The site on this target, a HEPN domain-containing protein from Cyanobacteriota, posed a problem of mixed chemistry. Its helices set small alanines and greasy leucines among glutamines, a histidine and charged side chains, so a binder had to cover nonpolar surface without leaving the neighboring polar groups short of partners.

Target sequence: MNRSKDWFHQAAADLAQAQLSAEAGHHEWACFACHQAVEKALKAIHLQQGQQSWGHGLGRSFRELPPAVAADLANAVCDLEDRLRVLDALYIPTRYPDSLPEGAPTDHFGRLQSSDALSHARALLDAIRLALADA

Starting binder, a 117-residue nanobody: EVQLVESGGGLVQPGRSLTLSCAASGSISILILDGWYRQAPGKQRELVAAIFRERILYADSVKGRFTISRDNAKNSIYLQMNSLRPEDTALYYCARIDFSTSYETYWGQGTQVTVSS

Co-folded model of the target and the binder:
Amino acid sequence: MNRSKDWFHQAAADLAQAQLSAEAGHHEWACFACHQAVEKALKAIHLQQGQQSWGHGLGRSFRELPPAVAADLANAVCDLEDRLRVLDALYIPTRYPDSLPEGAPTDHFGRLQSSDALSHARALLDAIRLALADA
Amino acid sequence: EVQLVESGGGLVQPGRSLTLSCAASGSISILILDGWYRQAPGKQRELVAAIFRERILYADSVKGRFTISRDNAKNSIYLQMNSLRPEDTALYYCARIDFSTSYETYWGQGTQVTVSS
Repeated sequence: MNRSKDWFHQAAADLAQAQLSAEAGHHEWACFACHQAVEKALKAIHLQQGQQSWGHGLGRSFRELPPAVAADLANAVCDLEDRLRVLDALYIPTRYPDSLPEGAPTDHFGRLQSSDALSHARALLDAIRLALADA
Repeated sequence: EVQLVESGGGLVQPGRSLTLSCAASGSISILILDGWYRQAPGKQRELVAAIFRERILYADSVKGRFTISRDNAKNSIYLQMNSLRPEDTALYYCARIDFSTSYETYWGQGTQVTVSS
């Protein structure tokens, strides 16, 4: 059984669910699902490289990849590390809404935020899918 | 390439029912998101219903009246429209995204539904 392929399949399922959540107007859930999709896709490529990925940050997970793999991904995705930073920034507010002075997390997320998150997650998953196939 | 062909549209009186069908070509996977959208003259295209695995979403304006379903053996998507109202008049499109191969949305040509006395 290919554990790397299983993780990527779950990543793609999370991306589909993010799309559905955004269509439903549940933009905070869409952003969270985009972050989870990329996290699982990075886990898939780490497992293919014989590694385990620890922690929660997408940027850190990317930088822990073998340098040649990281370079190939960075060449395939324009502004890759910036996209990961955007997704990481969305994770904290959608999961930890404490200290927001006025309203719930849903008050701070709209169509623009979920659309951006989906764009970034699609780019990352597409590049990772191709990288997994080339190995 | 995925091709989508809608059928079942027509002119009906308010309160009546229609079933729209969408025949899709290509491979089936468990990562397919299908939906029905509609566009009335002068308005933006809007989601009517979507289906992914066991999850179904309806626009508020159609909840309780419309039912989306999918038959994977026939590679077909359906929209049962009950209690039709004049505001349901629109060009109805089916759409598909297969997340196992591509993230592009494929659209059908549309089928016209007109609800009028």

Positions are counted sequentially along each chain, not by an antibody scheme. Nothing was measured: the structures were modelled, and every effect on binding was predicted from them.

The first variant changed L to H at position 31, in the binder's CDR1, and computed binding went down. The leucine had rested against target H9 and A13, whereas the histidine variant could not be placed reliably on the target. A polar ring may be a poor match for the methyl group of A13, though there was no dependable structure to check this against. The starting sequence remained the working design.

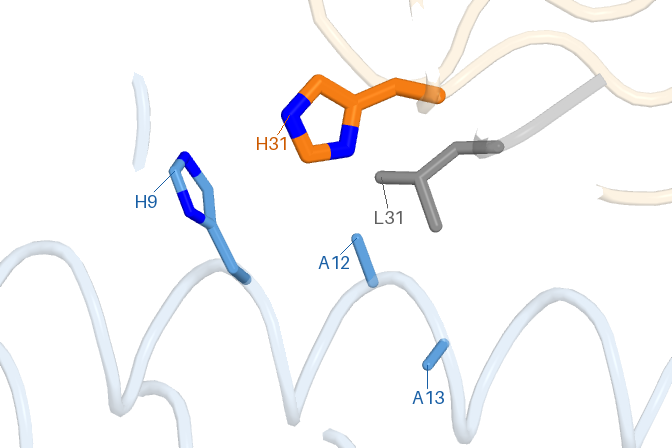
L to H at binder position 31, with the old side chain in gray, the new one in orange, and target H9, A12 and A13 in blue. The close-ups each come from a single predicted structure, whose polar contacts are dashed; the discussion ignores those that don't recur across predictions.

With I to W at position 97, in CDR3, computed binding also fell. The isoleucine had touched target Q19, and with tryptophan the binding arrangement became uncertain. The much larger side chain may not have fitted there, and I97 was kept.

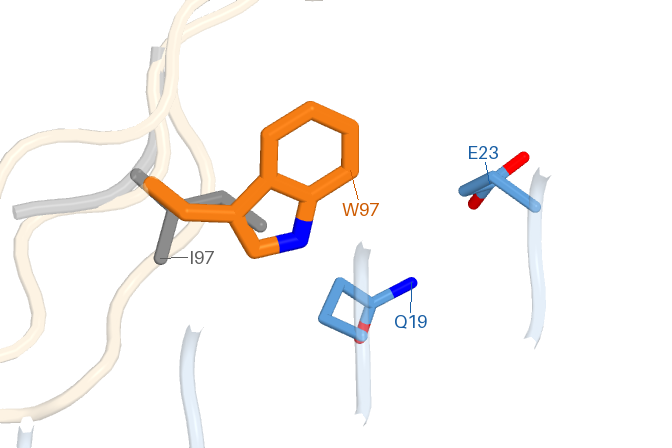
I to W at binder position 97, beside target Q19 and E23.

Changing Y to F at position 103, in CDR3, raised computed binding. Both rings lay against target L15, R122, L125 and D126, while elsewhere binder R55 stopped packing against target Q17. Removing the hydroxyl might suit a patch made of leucines and the carbon stems of charged residues, but the ring's unchanged contacts did not explain the gain. F103 entered the working design.

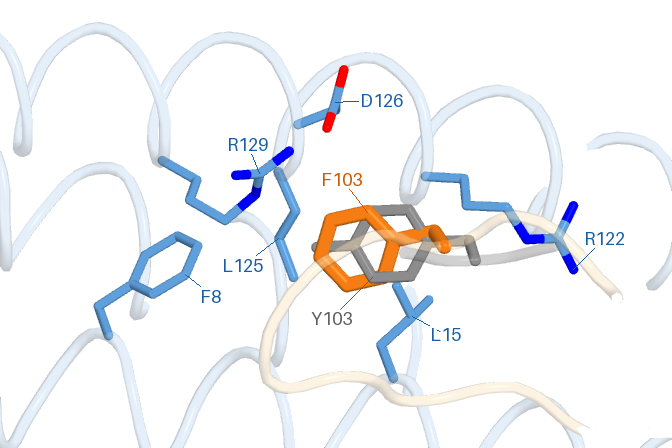
Y to F at binder position 103, among target F8, L15, R122, L125, D126 and R129.

An edit of F to W at position 99, also in CDR3, sent computed binding sharply down. The phenylalanine had covered target L15, A16 and Q19, and no trustworthy complex emerged with tryptophan. The larger indole was perhaps hard to accommodate so close to the helix. The edit was dropped.

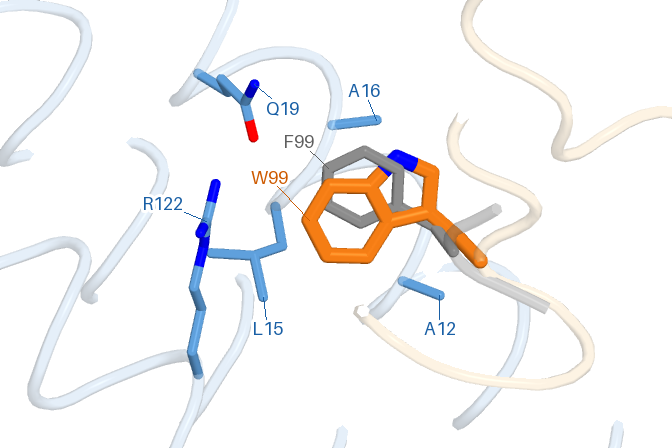
F to W at binder position 99, with target A12, L15, A16, Q19 and R122.

The variant with F to V at position 99 had lower computed binding. Valine touched target A12 and A16 but gave up L15 and Q19, and binder I97 also lost target Q19. In exchange, the binder backbone at V99 and S100 formed hydrogen bonds to target R129, and binder F52 reached target A13. These additions apparently did not make up for the ring's broad coverage, so F99 stayed.

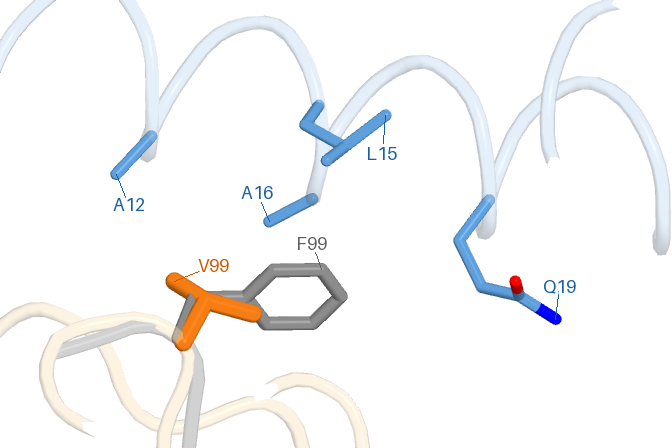
F to V at binder position 99, facing target A12, L15, A16 and Q19.

After L to H at position 57, in CDR2, computed binding was about the same. Leucine had spanned target L20, E23 and A24, of which histidine retained only A24, while binder R55 regained its packing against target Q17. Either these changes offset each other or some of the leucine's contacts contributed little. The working design kept L57.

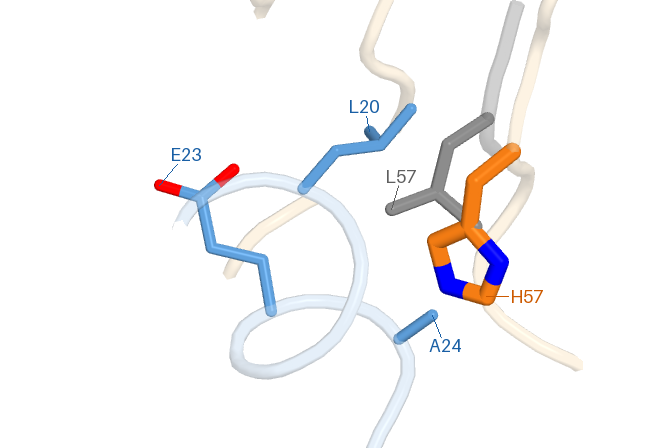
L to H at binder position 57, near target L20, E23 and A24.

R to Y at position 55, in CDR2, left computed binding essentially level. In the working design, arginine made a hydrogen bond to target Q17 and leaned on L20. Tyrosine lay against both without the hydrogen bond, and binder F99 lost contact with target Q19. Ring packing seemed a roughly even trade for the polar interaction, and the edit was not carried forward.

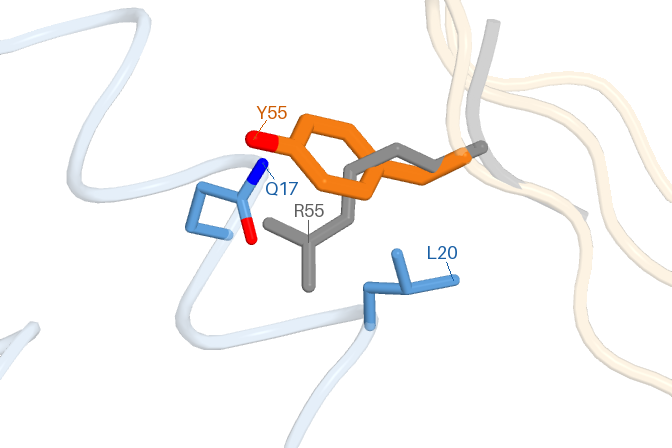
R to Y at binder position 55, alongside target Q17 and L20.

The next edit was I to T at position 28, in CDR1, and computed binding hardly moved. Neither side chain made lasting contact with the target, which probably explained the tolerance for a smaller, more polar residue. Binder R55 lost its hydrogen bond to target Q17 at no evident cost. I28 was retained.

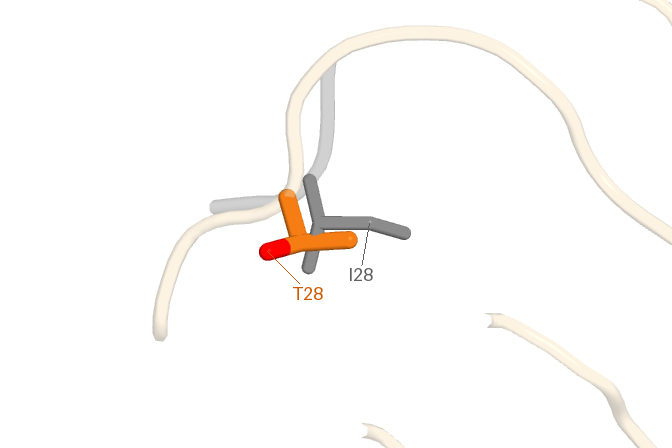
I to T at binder position 28, with no target residue near enough to draw.

With F to L at position 99, computed binding dropped steeply. The ring's contacts with target L15, A16 and Q19 gave way to a model too uncertain to interpret. Since leucine is also hydrophobic, the result suggested that shape mattered here as well as greasiness. The working design was unchanged.

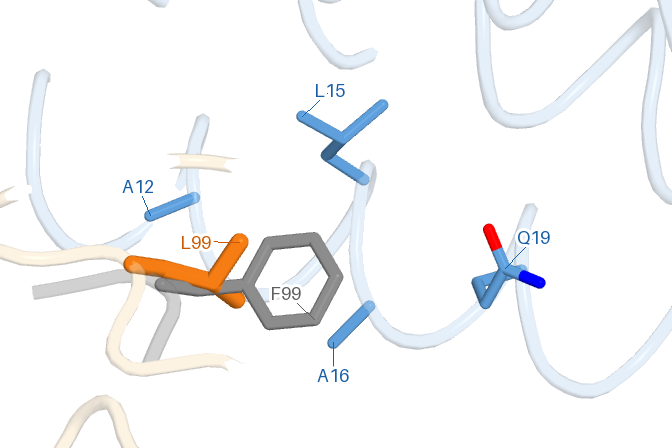
F to L at binder position 99, with target A12, L15, A16 and Q19.

L to V at position 57 moved computed binding up. The shorter side chain stayed against target L20 and A24 but no longer touched E23. It may have helped to keep the nonpolar contacts while withdrawing hydrocarbon from a charged glutamate. That reading also fitted the neutral result for histidine, which had left E23 but lost L20 too. V57 joined F103 in the working design.

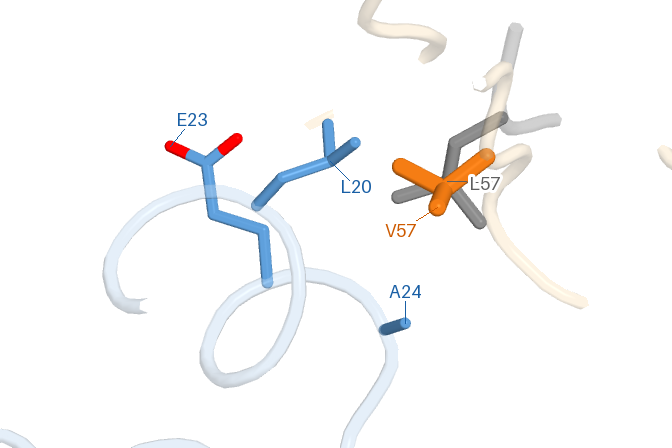
L to V at binder position 57, next to target L20, E23 and A24.

When I to D at position 30 was introduced in CDR1, computed binding rose. Isoleucine had simply rested on target H9, whereas aspartate formed a hydrogen bond with it. A carboxylate can accept a hydrogen bond from a histidine ring NH, so the gain plausibly came from giving this polar residue a polar partner. D30 was carried forward.

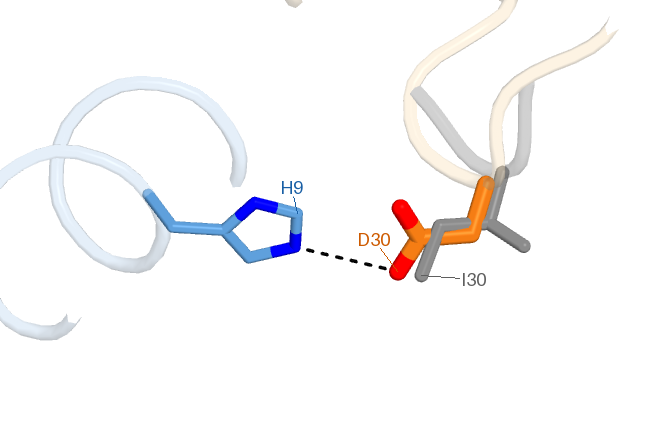
I to D at binder position 30, beside target H9.

Changing F to S at position 52, in CDR2, brought a large fall in computed binding. The phenylalanine had lain across target A16 and Q17. With serine, the nanobody sat differently on the target, and the new residue touched and hydrogen-bonded to target H26. The ring probably helped hold the original orientation, a role that a small hydroxyl side chain could not fill. F52 stayed.

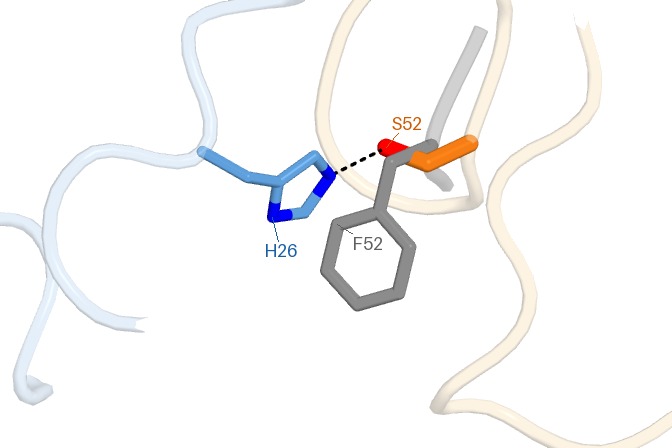
F to S at binder position 52, near target H26, with the old binder overlaid on the new pose.

The reversal, F to Y at position 103, made no appreciable difference to computed binding. The ring still met target L15, R122, L125 and D126, and binder L31 added a contact with target A12. Phenylalanine's earlier advantage was therefore not reproduced with D30 and V57 present, and the contacts did not show why. The working design kept F103.

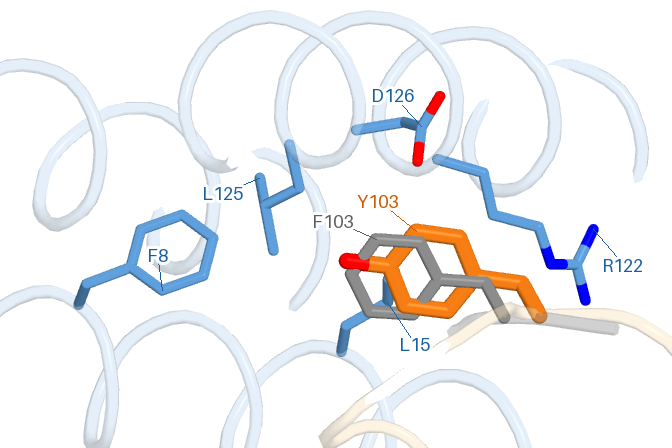
F to Y at binder position 103, among target F8, L15, R122, L125 and D126.

F to L at position 99, repeated in the updated working design, lowered computed binding. Here phenylalanine contacted target L15 and A16. Leucine kept both and added A12, while binder L31 also reached target A12 and binder F52 reached target A13 and L20. The wider spread of contacts brought no predicted benefit, perhaps because a flat, rigid ring fitted this surface better than a flexible, branched chain. The edit was set aside.

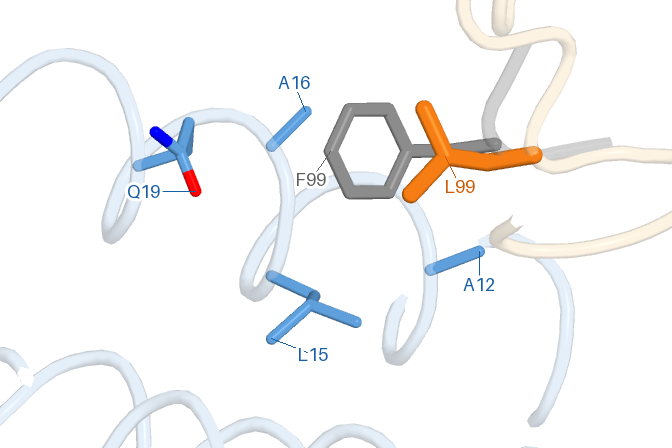
F to L at binder position 99, facing target A12, L15, A16 and Q19.

On the same background, F to W at position 99 took computed binding down. Tryptophan preserved the contacts with target L15 and A16 and extended to Q19 and R122, and binder L33 gained target A16. The contacts alone did not account for the decline, although the extra bulk may have strained the fit. F99 was retained.

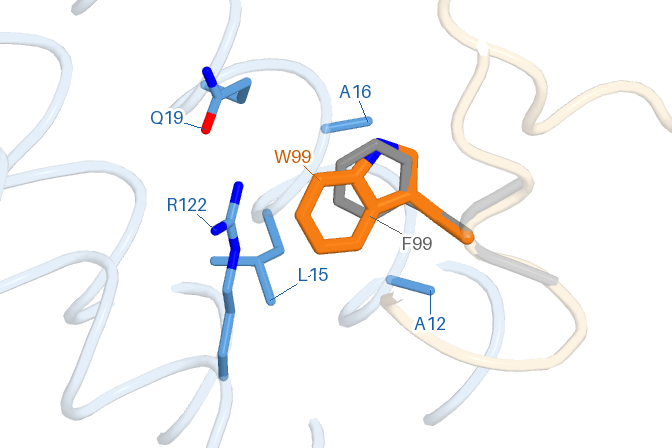
F to W at binder position 99, beside target A12, L15, A16, Q19 and R122.

The best design overall combined I to D at position 30, L to V at position 57 and Y to F at position 103. Its computed binding was far above that of the start, and its interface was modelled with confidence.

Final sequence: EVQLVESGGGLVQPGRSLTLSCAASGSISDLILDGWYRQAPGKQRELVAAIFRERIVYADSVKGRFTISRDNAKNSIYLQMNSLRPEDTALYYCARIDFSTSFETYWGQGTQVTVSS

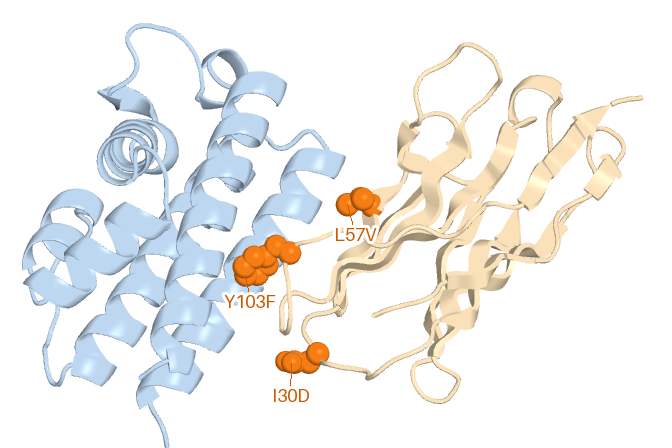
The whole final complex, with the target in pale blue, the binder in pale orange and the side chains that differ from the start as orange spheres.

For this target, the predictions favored aromatic side chains over the nonpolar parts of the helices: binder F52 on target A16 and Q17, binder F99 on target L15 and A16, and binder F103 on target L15, R122, L125 and D126. Position 99 preferred phenylalanine to valine, leucine and tryptophan, whereas position 103 accepted tyrosine about equally in the final background. Aliphatic residues filled out the interface, with a compact valine at binder position 57 on target L20 and A24, and leucine at binder position 31 on target H9 and A13.

The predictions also favored a hydrogen-bonding partner for target H9, supplied by binder D30. In the final model, further hydrogen bonds ran from binder framework residue Y37 to target E23, from the backbone of binder T101 to target R129, and from binder R55 to target Q17 and S21. Of these positions only 55 was edited, and it tolerated tyrosine. The edits to avoid, by computed binding, were tryptophan at binder position 97 or 99, smaller aliphatic residues at 99, histidine at 31 and serine at 52, even where the substitution brought new contacts.